Student: How does a nanobody grip a helical surface where small glycine and alanine residues lie among long, positively charged side chains? The target is a DUF6471 domain-containing protein from Pseudomonadota.

Target sequence: MTEQTTVLDDAYWKGYVRGLLKAEIARRNISYVEISERLAAQGIHESPQNISNKIARGTFGAIFMVQVLRVIGCEELNVK

Starting nanobody: EVQLVESGGGLVQAGGSLRLSCVASGILVEDSALAWYRQPPGNERDWVATIVEVITAYADSVKGRFTVSRDNAKNTLYLQMNSLEPEDTATYYCWDVDNNIWGQGTLVTVSS

A model of the two together, with the target as the first chain:
Amino acid sequence: MTEQTTVLDDAYWKGYVRGLLKAEIARRNISYVEISERLAAQGIHESPQNISNKIARGTFGAIFMVQVLRVIGCEELNVK
Amino acid sequence: EVQLVESGGGLVQAGGSLRLSCVASGILVEDSALAWYRQPPGNERDWVATIVEVITAYADSVKGRFTVSRDNAKNTLYLQMNSLEPEDTATYYCWDVDNNIWGQGTLVTVSS
């Protein structure tokens, strides 16, 4: 990634975090239905629609992020 | 309704280049989480590259050779493939993460 001259404001970082989570989902080809099912197996009840909405809004907390990363099998996150 | 249509595949010699296109309708590529996958003959689909927000990511086997990008005005996702090898022979698909929608695929054949 080449260095950018644009301002790295809150909107940029919100998109960046949302992008990191979605990218790990994308590389594993796991649907939100499957994520919902895996979370439920861990006692965490989130509908597929609610998962999608939380991620799209970018307002999810670190706990939710880690929960999703765990159930999709992500052991390492690259914050390049 | 969301649709993804891949094109740009064909026959190319090893060391050559191709650019694949995935034209989207029903979504905006600028707002979407999109990925390229490939399915070599007789094998499973393998992840190739992802673009979402400012994030791009690549499978180790294609890093440095392939580049994913998008043209928001044309609502199109691209995969630029350089230094192609016979092992890159596959049907290439684009995939919309949020809607779980696949394109029909475009065949890339790399001859030695």
């Amino acid at each position: 990634m080449t260095e950018q001259t644009t301002v790295l404001d809150d909107a940029y970082w919100k998109g960046y975090v949302r992008g990191l989570l979605k990218a790990e989902i994308a590389r594993r080809n796991i649907s939100y239905v499957e994520i919902s099912e895996r979370l439920a197996a861990q006692g965490i009840h989130e509908s597929p629609q609610n998962i999608s909405n939380k991620i799209a809004r970018g307002t999810f907390g670190a706990i939710f992020m880690v929960q999703v990363l765990r159930v999709i099998g992500c052991e390492e996150l690259n914050v390049k | 309704e969301v649709q993804l249509v891949e094109s740009g595949g064909g026959l190319v010699q090893a060391g050559g280049s191709l650019r694949l296109s995935c034209v989207a309708s029903g979504i905006l590529v600028e707002d979407s989480a999109l990925a390229w996958y490939r399915q070599p003959p007789g094998n499973e689909r393998d992840w190739v590259a992802t673009i979402v927000e400012v994030i791009t990511a690549y499978a180790d086997s294609v890093k440095g050779r392939f580049t994913v990008s998008r043209d928001n005005a044309k609502n199109t996702l691209y995969l630029q493939m350089n230094s192609l090898e016979p092992e890159d022979t596959a049907t290439y698909y684009c995939w919309d993460v949020d809607n779980n929608i696949w394109g029909q695929g475009t065949l890339v054949t790399v001859s030695s």

Tutor: It has to satisfy shape and charge together. All structures and binding changes here are computed, not measured. Numbering runs sequentially along each chain, without an antibody scheme. Edited residues are the binder's, and the partners they touch are the target's.

Student: Binder Thr50 rests on target Ala23 and Ala26, and Trp95 on Ala26 and Asn29. Would T50K with W95E disrupt binding?

Tutor: Yes, predicted binding is severely disrupted, with no reliable pose. Burying charges against alanines is probably costly.

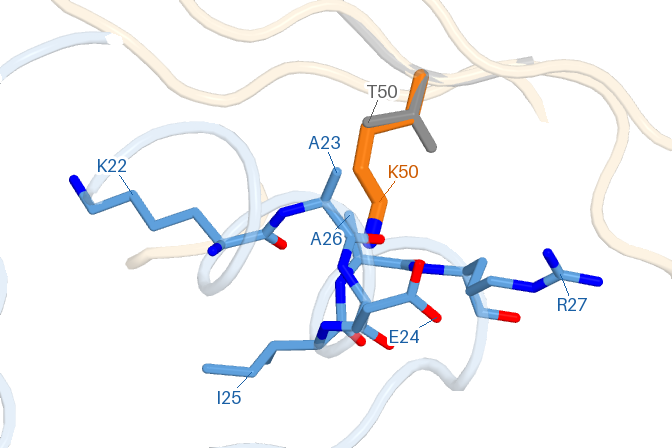
T50K overlaid on the earlier pose near Ala23 and Ala26, with the old side chain gray, the new one orange and target residues blue. Here and below, any dashes link polar atoms that lie close in one sampled model; the text counts only contacts that most of the models share.

Student: Glu53 pairs with target Arg18, Ile55 touches Tyr16 and Gly19, and Val97 touches Ala26. Does binding get worse or better with E53Y, I55F and V97W?

Tutor: Worse, most likely. The placement becomes uncertain. Lost charge pairing or added bulk could be responsible.

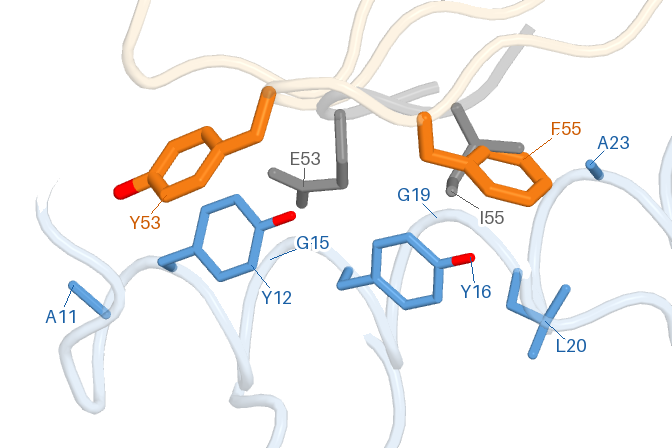
I55F and E53Y near target Gly15, Tyr16 and Gly19.

Student: How does binding shift with T50Y, T56R and V97D? Thr50 and Val97 both meet target Ala26, while Thr56 grazes Lys80.

Tutor: Downward, in the prediction, and no pose is convincing. Tyrosine may crowd the helix, though either new charge could also hurt.

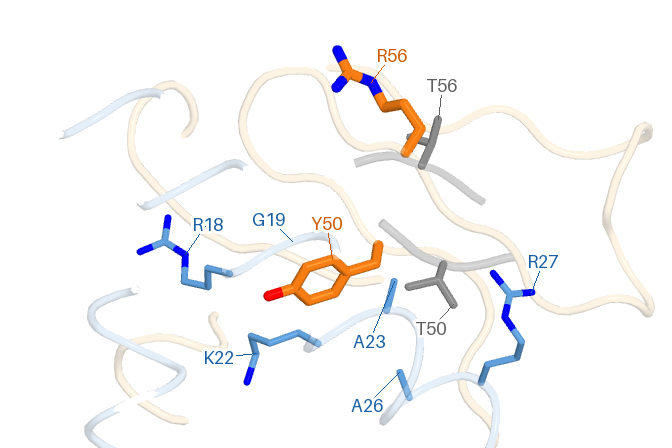
T50Y and T56R with target Lys22, Ala23, Ala26 and Arg27.

Student: Val52 lies against target Gly19, Lys22 and Ala23, and Val97 against Ala26. Would V52K with V97R disrupt binding?

Tutor: Yes, the modelled loss is large, leaving no trustworthy pose. An already positive surface plausibly repels the added charges.

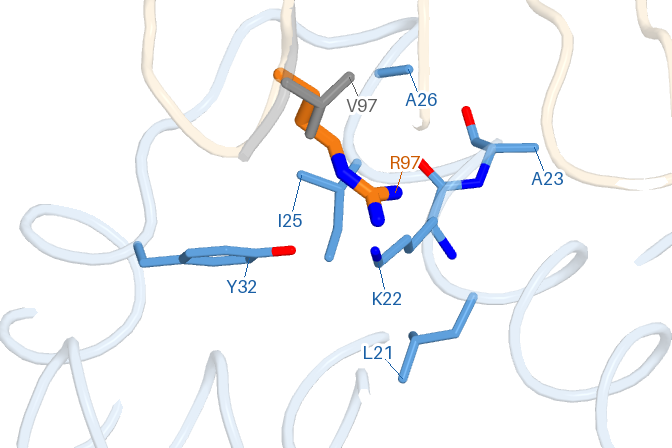
V97R overlaid on the earlier pose near target Lys22, Ala26 and Tyr32.

Student: Glu53 touches target Gly15, Arg18 and Gly19, Val54 touches Tyr16, and Ala57 has no steady partner. Are E53D, V54L and A57L worse or better?

Tutor: Worse, by prediction. Asp53 keeps the Arg18 salt bridge but not the glycine contacts, Leu54 moves to Tyr12, and Leu57 reaches Ala23. The loop may sit less snugly.

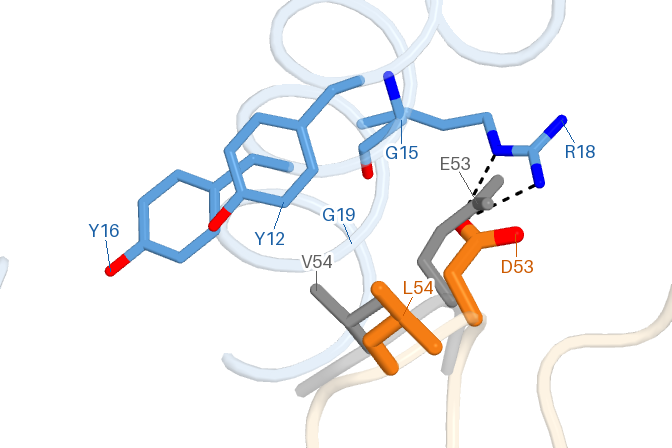
E53D and V54L near target Tyr12, Tyr16 and Arg18.

Student: Val52, Glu53 and Ile55 surround target Gly19. How does binding shift, if at all, with V52A, E53D and I55W?

Tutor: It is predicted to shift upward, and this becomes the working design. Ala52 touches only Gly19. Asp53 pairs with Arg18 and hydrogen-bonds to Gly19's backbone. Trp55 bonds to Tyr16's backbone and extends the packing to Leu20, Val79 and Lys80. Shorter side chains may let the loop approach while the ring covers more surface, but no edit earns credit alone.

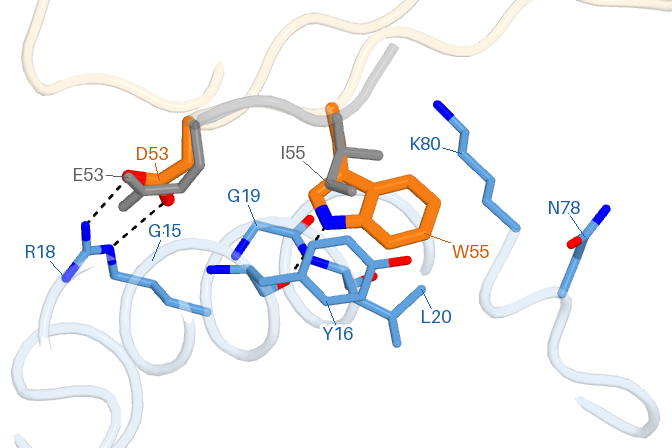
I55W and E53D near target Tyr16, Arg18, Gly19 and Leu20.

Student: Asp53 holds target Arg18 and Gly19, while Asp98 pairs with Lys22 and hydrogen-bonds to Tyr32. Would D53E with D98S disrupt binding?

Tutor: Yes, expected binding falls sharply. Glu53 bridges Arg18 and Lys22 but loses the backbone bond, and Ser98 only brushes Tyr32. The new salt bridge apparently cannot replace what the aspartates supply.

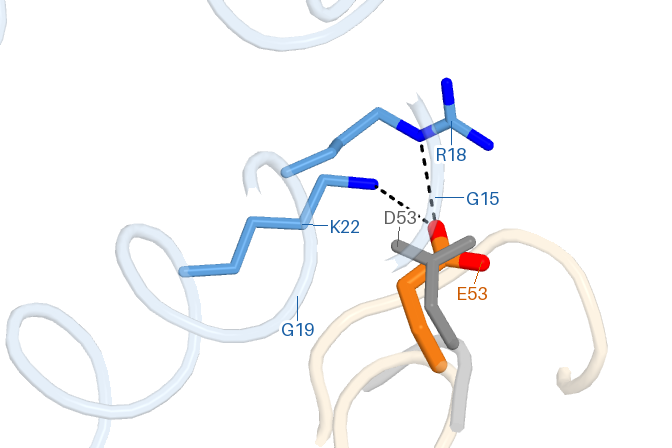
D53E near target Arg18, Gly19 and Lys22.

Student: Thr56 has no steady partner, Trp95 covers target Ala26 and Asn29, and Asn100 touches Ser31. Worse or better with T56D, W95Y and N100E?

Tutor: Most likely worse. Asp56 gains a Lys80 salt bridge and Glu100 bonds to Tyr32's backbone, but Tyr95 scarcely reaches Asn29. Binder Tyr37 and Asp53 also lose backbone bonds. Perhaps the larger tryptophan steadies the interface.

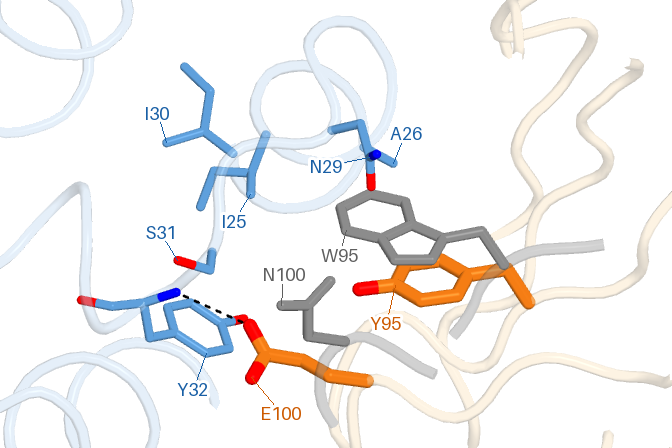
W95Y and N100E near target Ala26, Asn29, Ser31 and Tyr32.

Student: Ala52 sits on target Gly19, Thr56 remains free, and Trp95 covers Ala26 and Asn29. How does binding shift with A52E, T56W and W95Q?

Tutor: Far downward in the model, without a dependable pose. Glutamate may not fit against the helix, and removing Trp95 may compound that.

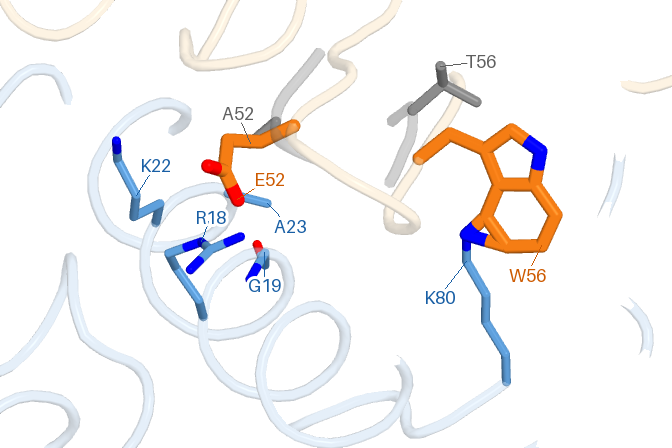
A52E and T56W with target Gly19, Lys22 and Lys80.

Student: Val54 touches target Tyr16, and Ala57 has no regular contact. Would V54I with A57E disrupt binding?

Tutor: No, the pair enhances predicted binding, and both edits join the working design. Ile54 stays on Tyr16, while Glu57 forms a salt bridge with Lys80. That added pairing is a plausible reason, although it isn't isolated.

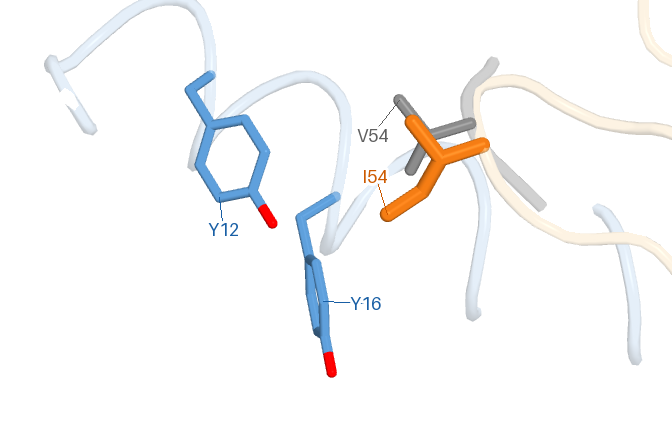
V54I near target Tyr12 and Tyr16.

Student: Ala35 skims target Ala26, Asp53 pairs with Arg18, and Glu57 with Lys80. Does binding get worse or better with A35D, D53S and E57M?

Tutor: Much worse, most likely, and no clear pose emerges. Both salt-bridging acids are gone, and the new one may be buried without a partner.

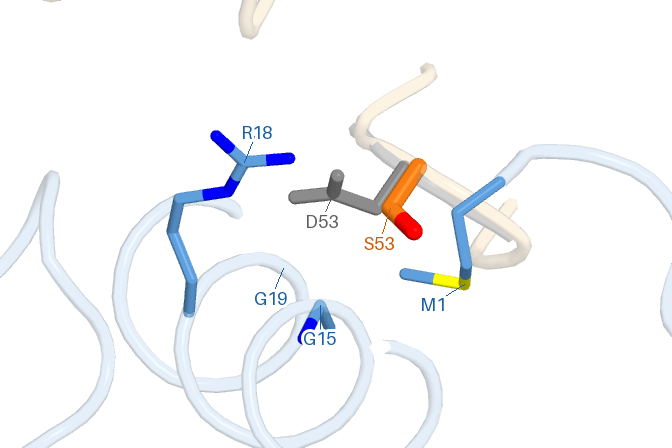
D53S near target Gly15, Arg18 and Gly19.

Student: Thr50 packs against target Ala23 and Ala26, and Trp55 spreads across Tyr16, Gly19, Leu20, Val79 and Lys80. How does binding shift with T50S and W55F?

Tutor: Computed binding shifts upward, so the working design takes both. Ser50 hardly meets the alanines. Phe55 gives up Val79 and the backbone bond but retains the other packing. Ala52 now touches Lys22, and Glu57 pairs with Arg27 as well as Lys80. Less bulk may let the loop settle. Phenylalanine's earlier setback may therefore reflect its neighbors in that design.

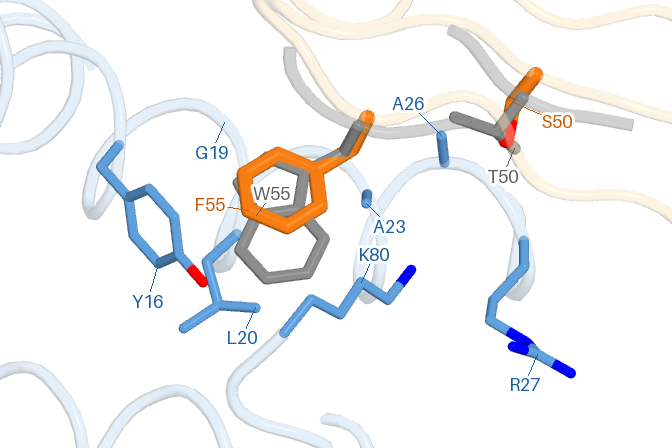
W55F and T50S near target Tyr16, Leu20, Ala23 and Ala26.

Student: Ala52 touches target Lys22, Phe55 covers Tyr16, Gly19, Leu20 and Lys80, and Glu57 bridges Arg27 and Lys80. Would A52V, F55I and E57L disrupt binding?

Tutor: Yes, heavily, according to the prediction. Val52 adds Gly19 and Ala23, but Ile55 loses Lys80, and Leu57 trades its salt bridges for packing on Ala23 and Glu24. Binder Asp53 also leaves Gly19. The extra packing seems poor compensation.

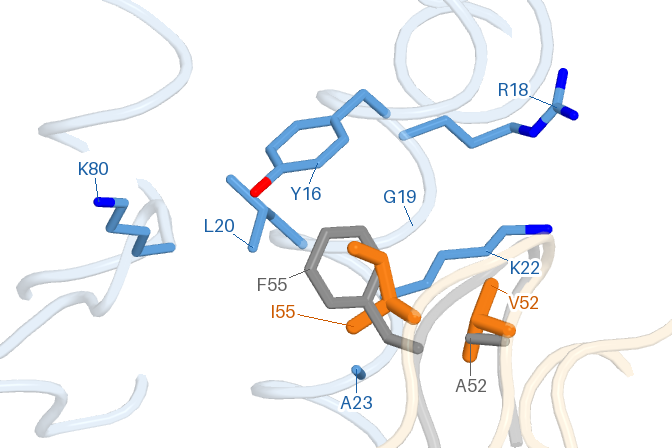
F55I and A52V near target Tyr16, Gly19, Lys22 and Lys80.

Student: Ser50 lightly touches target Ala23 and Ala26, and Asn100 rests on Ser31. Worse or better with S50D and N100K?

Tutor: Far worse, most likely, with the pose unresolved. Even on a positive target, an acid facing alanines may shed its water without finding a partner. The lysine could contribute too.

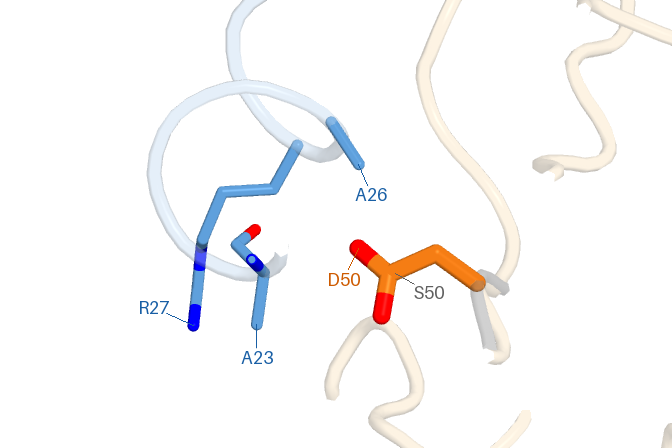
S50D overlaid on the earlier pose near target Ala23, Ala26 and Arg27.

Student: Ala52 and Asp98 both meet target Lys22, and Asp98 also holds Tyr32. How does binding shift with A52V and D98G?

Tutor: Steeply downward, as modelled. Val52 touches Lys22 and Ala23, while Gly98 loses the salt bridge and hydrogen bond. Both designs lacking Asp98 fare badly, which suggests it matters, though each carries another edit.

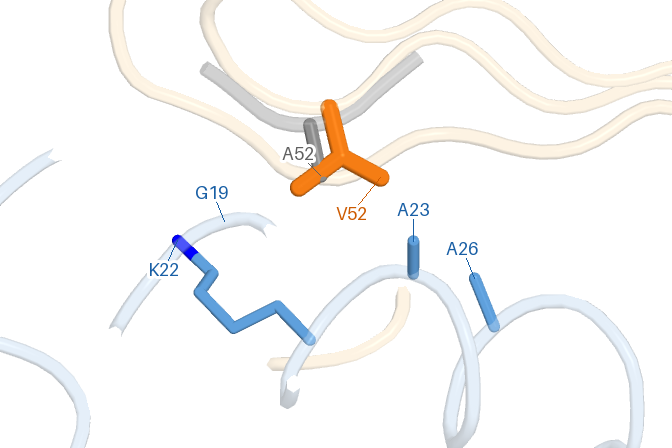
A52V near target Gly19, Lys22 and Ala23.

Student: Phe55 and Glu57 share target Lys80, and Glu57 also pairs with Arg27. Would F55I and E57L disrupt binding with Ala52 left in place?

Tutor: Yes, predicted binding drops greatly, so this loss doesn't require Val52. Ile55 gains Ala23 but leaves Lys80, and Leu57 again meets Ala23 and Glu24. The ring, the acid or both appear important.

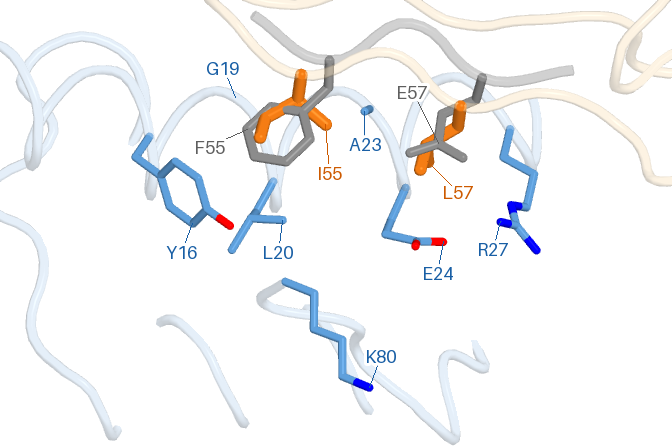
F55I and E57L near target Tyr16, Leu20, Arg27 and Lys80.

Student: Ala33 touches target Lys22, and Ile54 touches Tyr16. Is binding worse or better with A33S and I54P?

Tutor: Most likely neither, and the working design stays. Ser33 only grazes Lys22, and Pro54 keeps Tyr16. Binder Tyr37 gains a bond to target Arg28's backbone, while Asp53 loses Arg18 and Gly19. The contacts don't readily explain so little change.

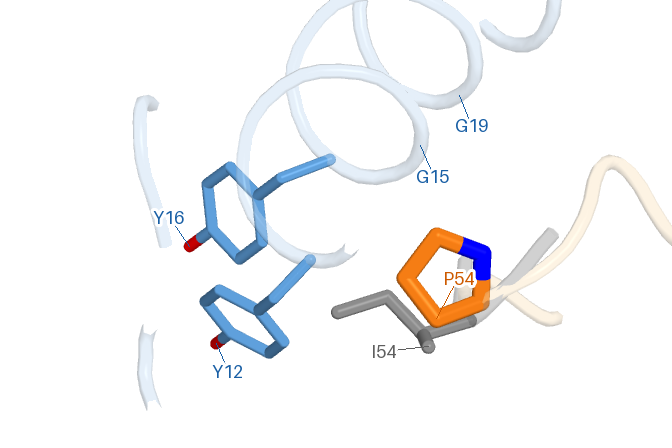
I54P near target Tyr12, Tyr16 and Gly19.

Student: Which design is best overall?

Tutor: The one carrying T50S, V52A, E53D, V54I, I55F and A57E, all in the CDR2 region. Its predicted binding is far better than the start's, with a confidently modelled interface.

Final sequence: EVQLVESGGGLVQAGGSLRLSCVASGILVEDSALAWYRQPPGNERDWVASIADIFTEYADSVKGRFTVSRDNAKNTLYLQMNSLEPEDTATYYCWDVDNNIWGQGTLVTVSS

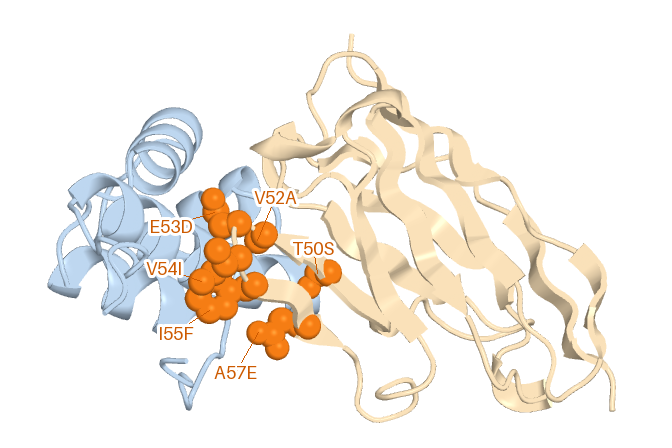
The final complex, with the target pale blue, the binder pale orange and side chains changed from the start as orange spheres.

Student: So what does this target want from a binder?

Tutor: The predictions favor small side chains at binder positions 50 and 52, facing the helix, and an aromatic ring at 55 over target Tyr16, Gly19 and Leu20. They favor acids with positive partners in reach: Asp53 for Arg18, Glu57 for Arg27 and Lys80, and Asp98 for Lys22 and its neighbor Tyr32. Position 54 takes isoleucine or proline against Tyr16. The best design also keeps binder Trp95 and Val97 on target Ala26, and Tyr37 bonded to the backbone of Ala26, Arg27 and Asn29.

Since the edits come in groups, each preference is an inference. The predictions argue against adding positive charge, putting bulk or charge at 50 and 52, replacing Trp95, and giving up the paired acids.